The binder covered a mostly helical surface of a DNA-binding helix-turn-helix (HTH) domain protein from Hoeflea. Leucine, phenylalanine, methionine and isoleucine side chains made much of this surface greasy, with charged residues and loops around them. The binder, an 85-residue miniprotein, met it mainly with its β-strands.

Target sequence: MADKRSDAKDGATGARKAASDQLGDARKALPGLVRDSGLFDLDYDPSELARMNQIFEHLPDQTVFDLSARLRSVIAEKEPDFVAFSEVFGISPAERKLLESLVEGLTVVAHAERAGISVNTARTHMRRLLEKTGSGGQLDLIRKVHATA

Starting binder sequence: SSDIKYYDEKQKEYAEEVEKIVEKYGLKLYSVDILSENDKSLRFLILVYDKEGRTELGIIDLKKGKLKIQDSEDKGTIKEIDINN

Predicted starting complex, target first:
């Protein structure tokens, strides 16, 4: 019989390390999240980004998490999170490009033309998108991707 | 880690002005830190508490008279407010 004690220990240690890495990743991501949220003017000065990094290094941990979550929420309201959706459903980069085109309102044929691929290839990407997401059709797929936003 | 200090003597001078401005919009100022200063711009990174007690990040420019902050009433938007008198 397998020794579950060893598995439990490894899992607990991994969870603590993942939480520590997650906090460090959240701090490093904050300046980019602020930029992407639209809080700053479009001609943003790189020296302000450096100053912002200095400020963020001294924020309390809970403030970092709260700000990260709120900024991600602002960004998500602007457009679907195609990367997160793709990770959840195992969608390939080529399939994601088709998904992005569909959200823009392009047909599969129009996507094939824009992407420089055959219509058959684009239809294969569509079939795999529907299979991977458990979607009954294009409209169901579009609804699912917007629900993750 | 030590107590968080987001202002110096110059920022303290401006803190009262910034506090009055954000209070007009139902926000309570938590901290203010200078981000940049030049002839056309005086920009601060601010932290405020919204009506629900959540910490929100904002940018205020006292020379240009602009405040950018997440709209507590419409979570998906950034509100840009003209804070001119």
């Amino acid at each position: 019989m397998a020794d579950k004690r060893s598995d439990a220990k490894d899992g607990a240690t991994g969870a603590r390390k993942a939480a520590s890495d997650q906090l460090g990743d959240a701090r490093k991501a904050l300046p980019g999240l602020v930029r992407d949220s639209g809080l700053f003017d479009l001609d943003y000065d790189p020296s302000e980004l450096a100053r912002m990094n200095q400020i963020f290094e001294h924020l309390p941990d809970q403030t970092v998490f709260d700000l990260s979550a709120r900024l991600r929420s602002v960004i998500a309201e602007k457009e679907p999170d195609f990367v997160a959706f793709s990770e959840v459903f195992g969608i390939s980069p080529a399939e994601r490009k088709l998904l992005e085109s569909l959200v823009e309102g392009l047909t599969v044929v129009a996507h094939a033309e824009r992407a420089g691929i055959s219509v058959n290839t684009a239809r294969t990407h569509m079939r795999r998108l529907l299979e991977k997401t458990g979607s009954g059709g294009q409209l169901d797929l579009i609804r699912k991707v917007h629900a993750t936003a | 880690s030590s107590d968080i200090k987001y202002y110096d003597e110059k920022q303290k001078e401006y803190a009262e002005e910034v506090e009055k401005i954000v209070e007009k919009y139902g926000l309570k100022l938590y901290s203010v830190d200078i981000l940049s200063e030049n002839d056309k711009s005086l920009r601060f990174l601010i932290l405020v508490y919204d009506k629900e007690g959540r910490t929100e990040l904002g940018i205020i420019d006292l020379k240009k008279g602009k405040l950018k902050i997440q709209d507590s009433e419409d979570k998906g938007t950034i509100k840009e407010i003209d804070i001119n008198n």

Every structure and outcome here came from computer prediction, not laboratory measurement. Each candidate added mutations to the current lead, at first the starting binder, and was compared with that lead. Mutated residues always belong to the binder.

The first candidate combined Asp33 to Val, Leu57 to Gln and Lys68 to Glu. Asp33 had touched target Ile55, Leu57 had nestled against target Val34, Phe56 and Leu67, and Lys68 had met target Leu39 and formed a salt bridge with target Asp41. The predicted strength of binding shrank sharply. No reliable pose emerged. A polar amide among greasy residues and an acid facing an acid were both plausible causes, but neither was tested alone.

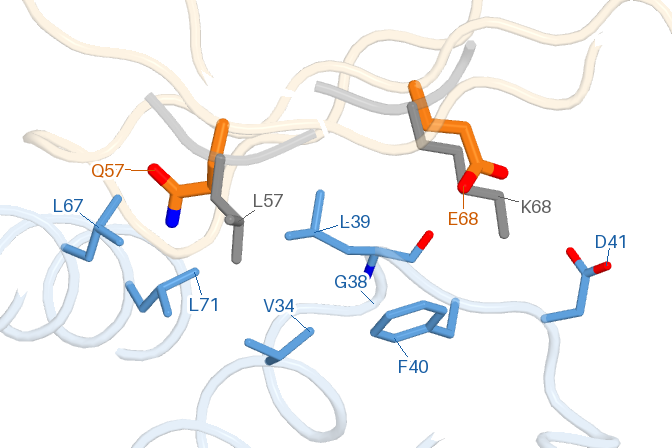
Leu57 to Gln and Lys68 to Glu, overlaid on the earlier pose near target Val34, Leu39, Asp41 and Leu67, with old side chains gray, new ones orange and target residues blue. Here and below, any dashes link polar atoms that lie close in one sampled model; the description keeps to bonds found in a majority of the models.

Lys68 to Val came next, removing the strand 4 charge that had paired with target Asp41. In the model, this was an affinity-neutral change, and the lead stayed. Valine only grazed target Leu39 and could form no salt bridge, which suggested that this charge pair contributed little.

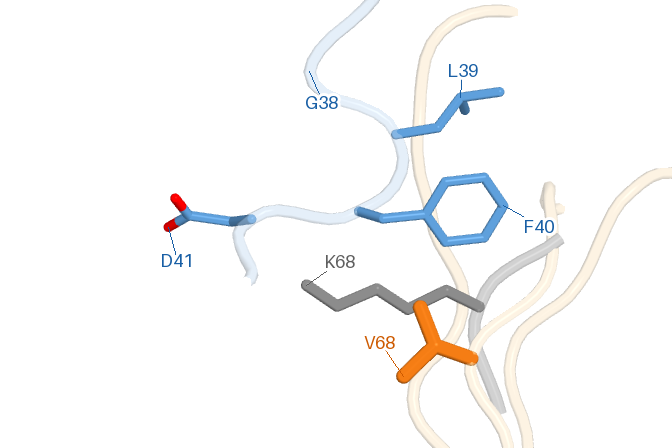
Lys68 to Val beside target Leu39, Phe40 and Asp41.

Another candidate joined Arg43 to Tyr, Lys68 to Asn and Gln70 to Tyr. Besides the Lys68 contacts, these touched the Arg43 salt bridge to target Glu48 and the site where Gln70 hydrogen-bonded to target Arg70 and rested on target Val74. Introducing them was predicted to lower binding greatly. The binder found no dependable placement. Since Lys68 had proved replaceable, suspicion fell more on the tyrosines.

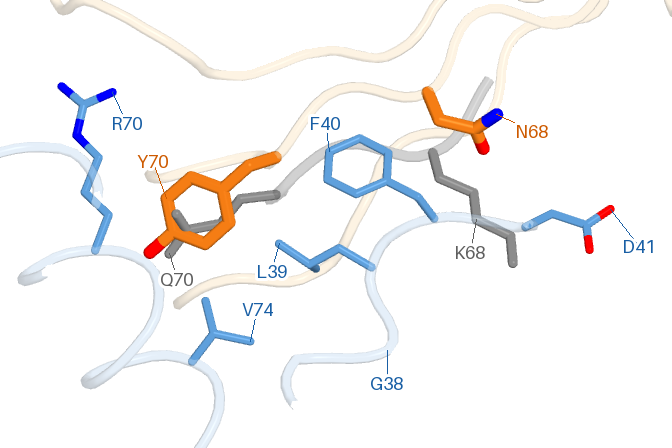
Gln70 to Tyr and Lys68 to Asn near target Leu39, Asp41, Arg70 and Val74.

Leu45 to Asn altered a strand 2 residue that lay against target Met52, Ile55 and Phe56. The computed outcome was a less stable complex, and the mutation was dropped. Asparagine reached only target Ile55. Its shorter, polar side chain probably covered this hydrophobic patch poorly.

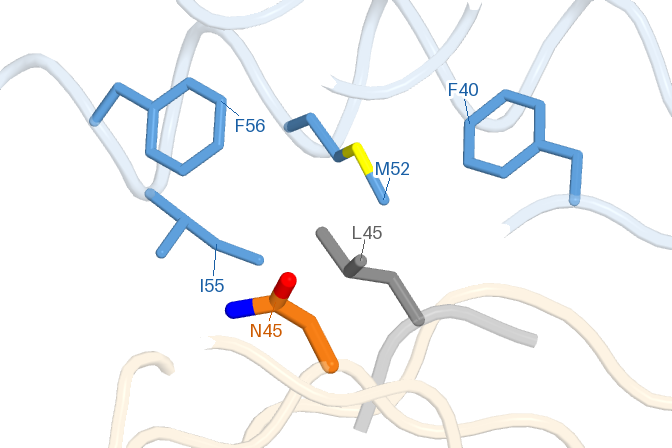
Leu45 to Asn facing target Met52, Ile55 and Phe56.

Asp33 to Met, Arg43 to Leu and Glu56 to Gln were then made together. Asp33 had contacted target Ile55, while Arg43 and Glu56 had formed salt bridges with target Glu48 and Arg70, respectively. Modelled binding strength fell steeply. The pose became uncertain, possibly because the charge pairs were gone, though the blame could not be apportioned.

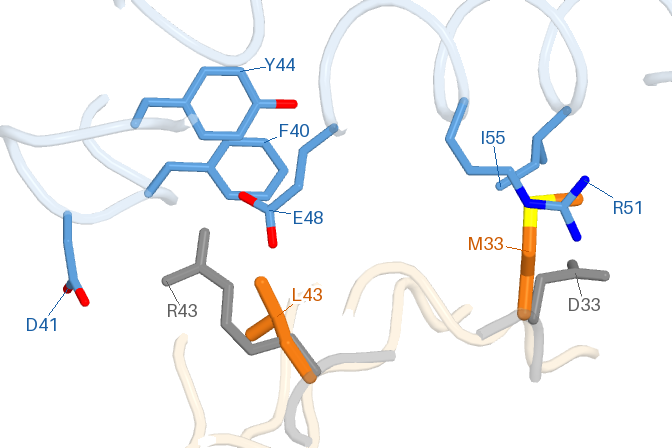
Arg43 to Leu and Asp33 to Met, overlaid on the earlier pose near target Glu48, Arg51 and Ile55.

Lys64 to Glu reversed a charge in a loop that had no lasting contact with the target. The change was predicted to be affinity-neutral and was not kept. Glutamate also stayed clear of the target, which probably explained the indifference, although binder Leu35 slipped off target Glu48.

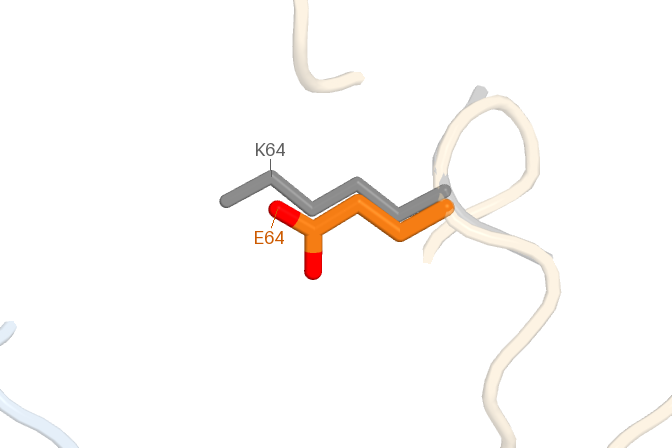
Lys64 to Glu, with the old binder overlaid on the new pose and no target residue near enough to draw.

Gln70 to Ile gave up the amide that had hydrogen-bonded to target Arg70 beside target Val74. Introducing it raised predicted binding, and this candidate became the current lead. Isoleucine settled against target Leu39, Leu71 and Val74, and binder Ile59 also reached target Leu39. With such hydrophobic neighbours, burying a compact nonpolar side chain was apparently worth more than the hydrogen bond.

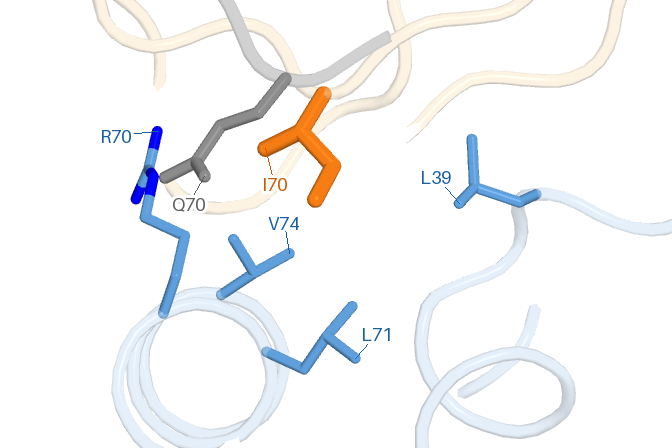
Gln70 to Ile among target Leu39, Arg70, Leu71 and Val74.

Arg43 to Gln changed only the strand 2 residue that leaned on target Glu48 and paired with its charge. The outcome was a severely destabilized complex in the prediction. No trustworthy pose remained. Glutamine is polar but shorter and neutral, so arginine's charge and reach seemed to matter. That loss might also have been enough to explain the earlier candidates that replaced Arg43.

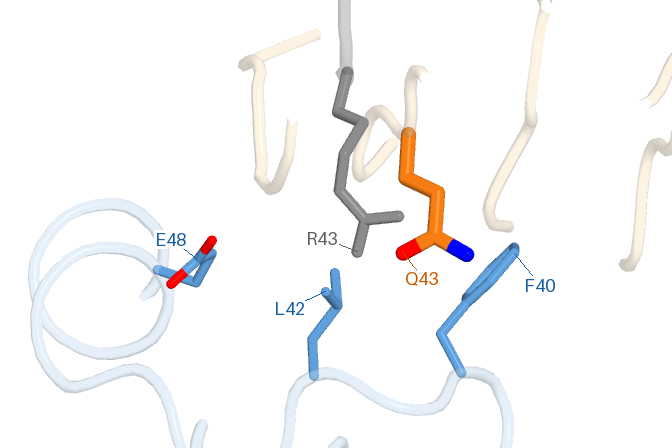
Arg43 to Gln near target Phe40, Leu42 and Glu48.

Asp33 to Asn, at the contact with target Ile55, was paired with Thr77 to Lys, in a loop without steady target contacts. The predicted strength of binding persisted, and the lead was unchanged. Asn33 still touched target Ile55 and Lys77 gained no partner. Position 33 evidently did not need its charge when the shape was preserved.

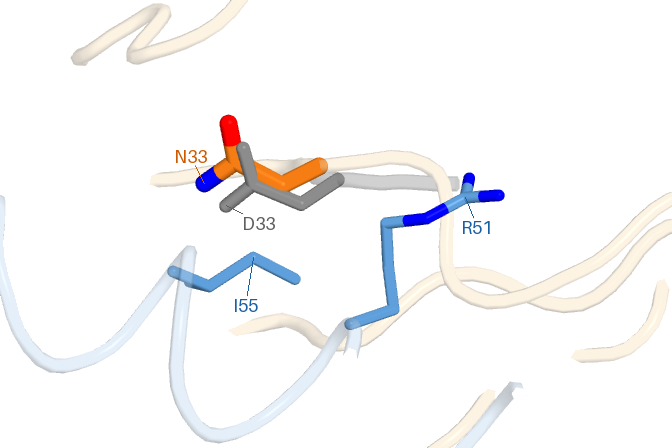
Asp33 to Asn beside target Arg51 and Ile55.

Arg43 to Tyr returned, now with Ile69 to Leu. Arg43 had held target Glu48, whereas Ile69 had merely brushed target Leu39. The pair was computed to be strongly affinity-reducing. The model could not place the binder with any certainty. Ile69 to Leu was not tested separately, but the result fitted a need for positive charge at position 43.

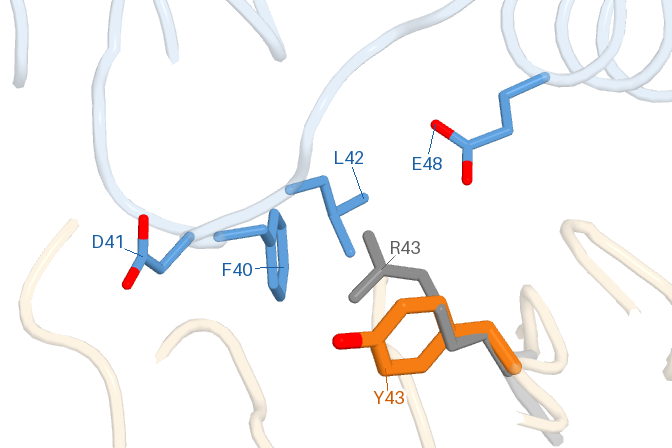
Arg43 to Tyr near target Phe40, Asp41 and Glu48.

Leu45 to Gly removed the side chain lying on target Met52, Ile55 and Phe56, while Ser72 to Glu altered a loop residue that skimmed target Arg70. Introducing both was expected to lower binding substantially. Gly45 hardly reached target Met52 and Ile55, Glu72 still only skimmed target Arg70, and binder Leu47 shifted from target Leu67 toward Ile55 and Leu59. As with asparagine, uncovering the hydrophobic patch was the likely cost, and glycine may also have loosened the strand.

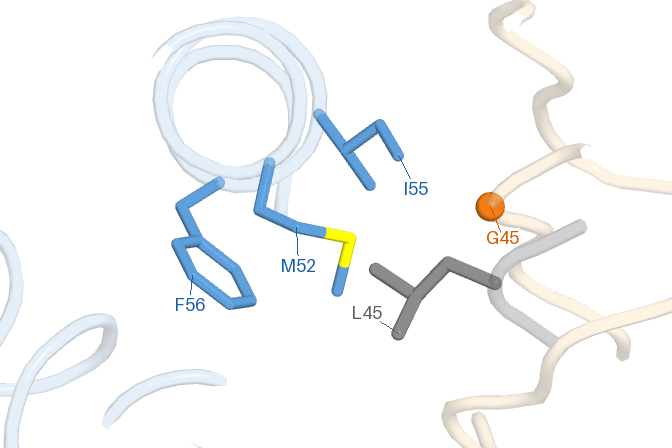
Leu45 to Gly opposite target Met52, Ile55 and Phe56.

Tyr30 to His and Leu35 to Gln both lay in strand 1. Tyr30 had faintly touched target Pro60, and Leu35 had rested against target Glu48 and Arg51. The modelled outcome was a much less stable complex. No convincing pose was found. Leu35, with its fuller contact, was the likelier cause, though this pair could not establish that.

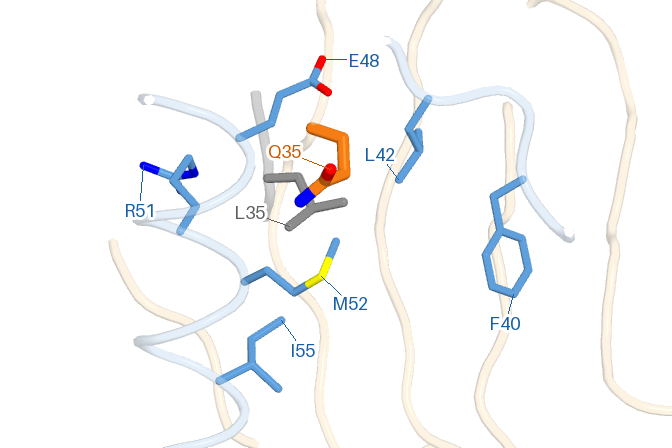
Leu35 to Gln near target Glu48, Arg51, Met52 and Ile55.

Leu47 to Ile, at a strand 2 contact with target Leu67, came with Asp74 to Lys, in a loop that did not steadily touch the target. Predicted binding strength grew, and both mutations entered the current lead. Ile47 contacted target Leu59 as well as Leu67, while Lys74 had no partner. Elsewhere, binder Tyr30 hydrogen-bonded to target Thr63, binder Tyr49 met target Thr107, and binder Glu52 paired with target Arg114. Isoleucine's branching may have seated the sheet better, but a contribution from the charge reversal could not be excluded.

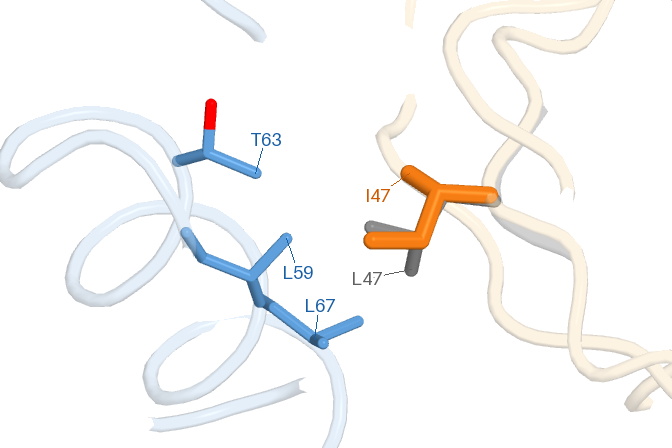
Leu47 to Ile near target Leu59, Thr63 and Leu67, with the old binder overlaid on the new pose.

Arg54 to Asn replaced a strand 3 residue that formed a salt bridge with target Glu104 but sat near the like charge of target Arg70. This was an affinity-neutral change by prediction and was set aside. Asn54 made no steady contact. The binder lost its hold on target Thr107 and Arg114 while gaining contacts with target Leu39, Phe40 and His58. Those gains and the relief of repulsion may have offset the losses.

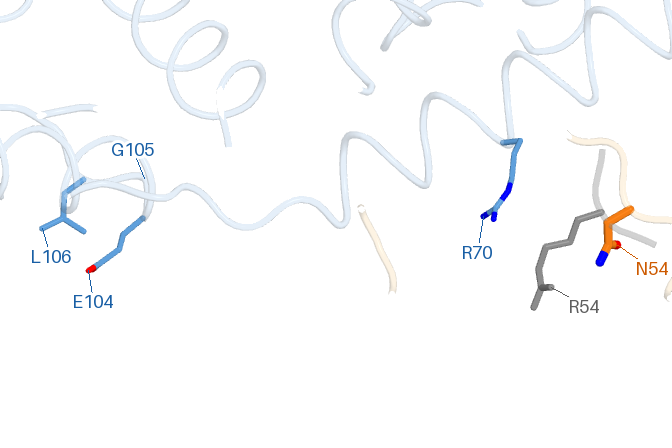
Arg54 to Asn near target Arg70, Glu104 and Leu106.

Leu35 to Gln was then made alone, where leucine now lay against target Glu48 and Met52. Introducing it lowered predicted binding drastically. Again there was no reliable pose, showing that Tyr30 to His was not needed for such a loss. The site appeared to require a nonpolar side chain against the methionine and the aliphatic stem of the glutamate.

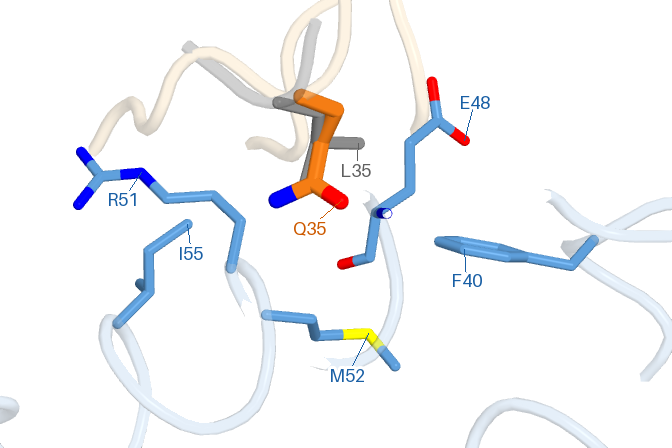
Leu35 to Gln, overlaid on the earlier pose near target Glu48, Arg51 and Met52.

Ile4 to His, Ile34 to Glu and Gly58 to Asn formed another candidate. Ile4, in the binder's helix, had touched target Gln54, the Ile34 backbone had hydrogen-bonded to target Arg51, and Gly58 had grazed target Leu39. The computed stability of the complex was essentially unchanged, so the lead remained. His4 and Asn58 made no lasting contacts, and other contacts shifted, but Glu34 kept the hydrogen bond, presumably because a backbone interaction depends little on the side chain.

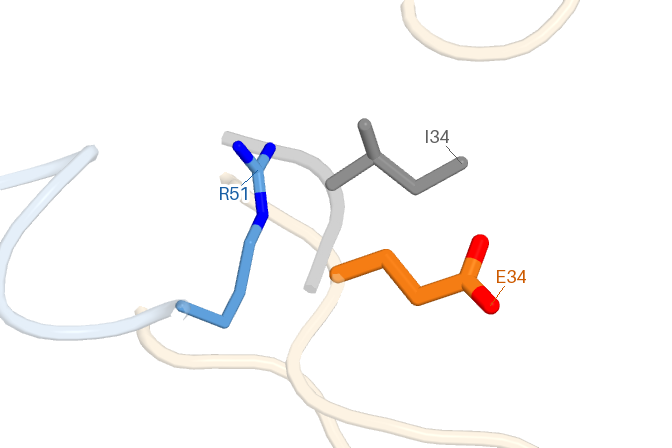
Ile34 to Glu beside target Arg51.

Tyr30 to Gly, Asp33 to Asn and Ile78 to Ser were tried together. Tyr30 had hydrogen-bonded to target Thr63, Asp33 had touched target Ile55, and Ile78 had lain against target Gly38 and Leu39. The modelled strength of binding grew, and all were carried into the current lead. Ser78 still touched target Leu39 and now hydrogen-bonded to its backbone. Gly30 made no steady contact, binder Ile47 reached target Thr63, and Asn33 stayed on target Ile55. Because Asp33 to Asn had earlier appeared neutral, the serine's bond or the space vacated by tyrosine seemed likelier explanations, though neither was isolated.

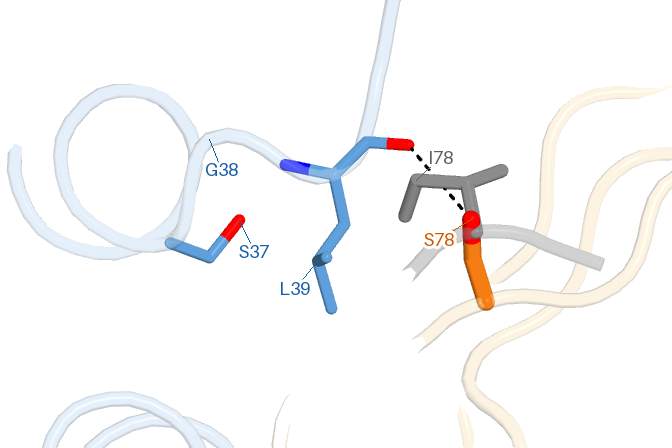
Ile78 to Ser beside target Ser37, Gly38 and Leu39.

Gly53 to Lys and Thr55 to Leu both altered strand 3. Gly53 had shared a backbone hydrogen bond with target Thr107. Thr55 had touched target Asp66 and Leu67, and had bonded to the backbone of target Gly105 through both its own backbone and its hydroxyl. The pair was predicted to be affinity-reducing and was discarded. Lys53 had no steady partner, Leu55 kept only target Leu67, and the binder lost target Thr107 and Arg114. Larger side chains, with no hydroxyl, probably disrupted the close pairing with this target loop.

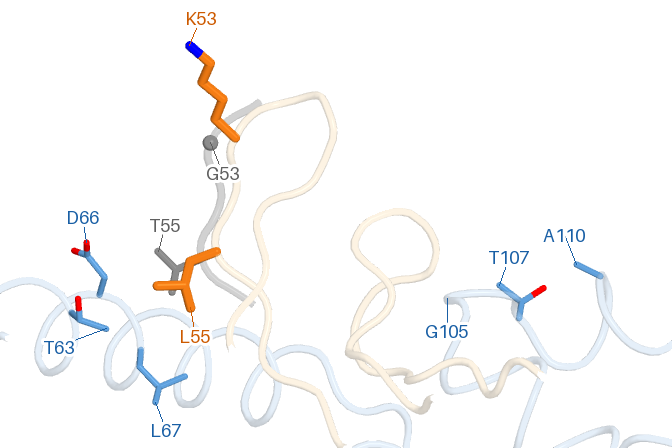
Thr55 to Leu and Gly53 to Lys near target Asp66, Leu67, Gly105 and Thr107.

Glu52 to Leu removed the loop charge paired with target Arg114. Introducing it was predicted to lower binding, and the lead was retained. Leucine found no partner, and binder Arg54 also lost target Glu104 and Arg70. Since the Glu52 bridge had vanished in earlier neutral candidates, the cost may have reflected a wider loosening of this edge.

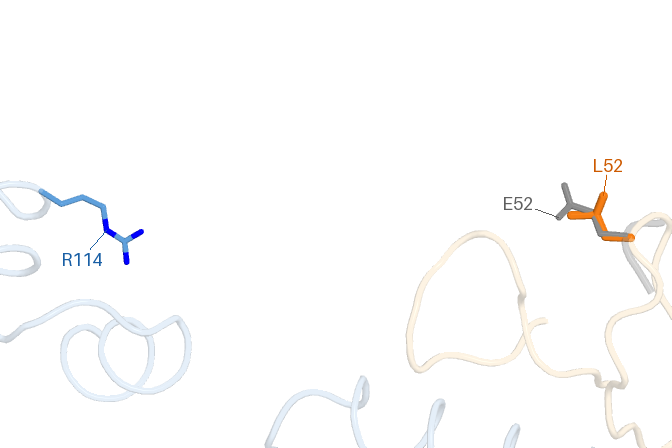
Glu52 to Leu opposite target Arg114.

The best design therefore carried Tyr30 to Gly, Asp33 to Asn, Leu47 to Ile, Gln70 to Ile, Asp74 to Lys and Ile78 to Ser. It was predicted to bind far better than the starting binder, with a confidently modelled interface.

Final binder sequence: SSDIKYYDEKQKEYAEEVEKIVEKYGLKLGSVNILSENDKSLRFLIIVYDKEGRTELGIIDLKKGKLKIIDSEKKGTSKEIDINN

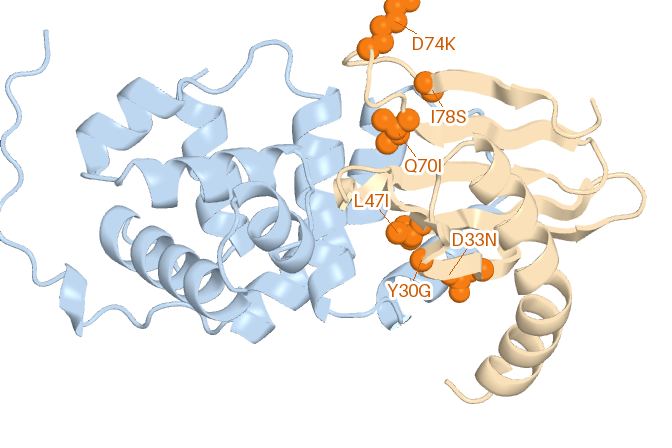
The final complex, with the target pale blue, the binder pale orange and the side chains that differ from the start as orange spheres.

The predictions favored a sheet with a hydrophobic centre. That meant leucine at binder position 35 against target Met52, leucine at 45 against target Ile55 and Phe56, and isoleucine at 70 against target Leu39 and Val74. Binder Ile47 and Leu57 extended this face, though their roles were not isolated. Around it, the predictions favored binder Arg43 opposite target Glu48, Glu52 opposite target Arg114 and, less certainly, small residues at 53, 55 and 78 that could hydrogen-bond to the target's loop backbones. Binder positions 34, 54, 64 and 68 tolerated the replacements that could be judged. The changes to avoid were polar or undersized residues in the hydrophobic centre, added bulk where strand 3 met the target's loop and, most consistently, any loss of the arginine at binder position 43.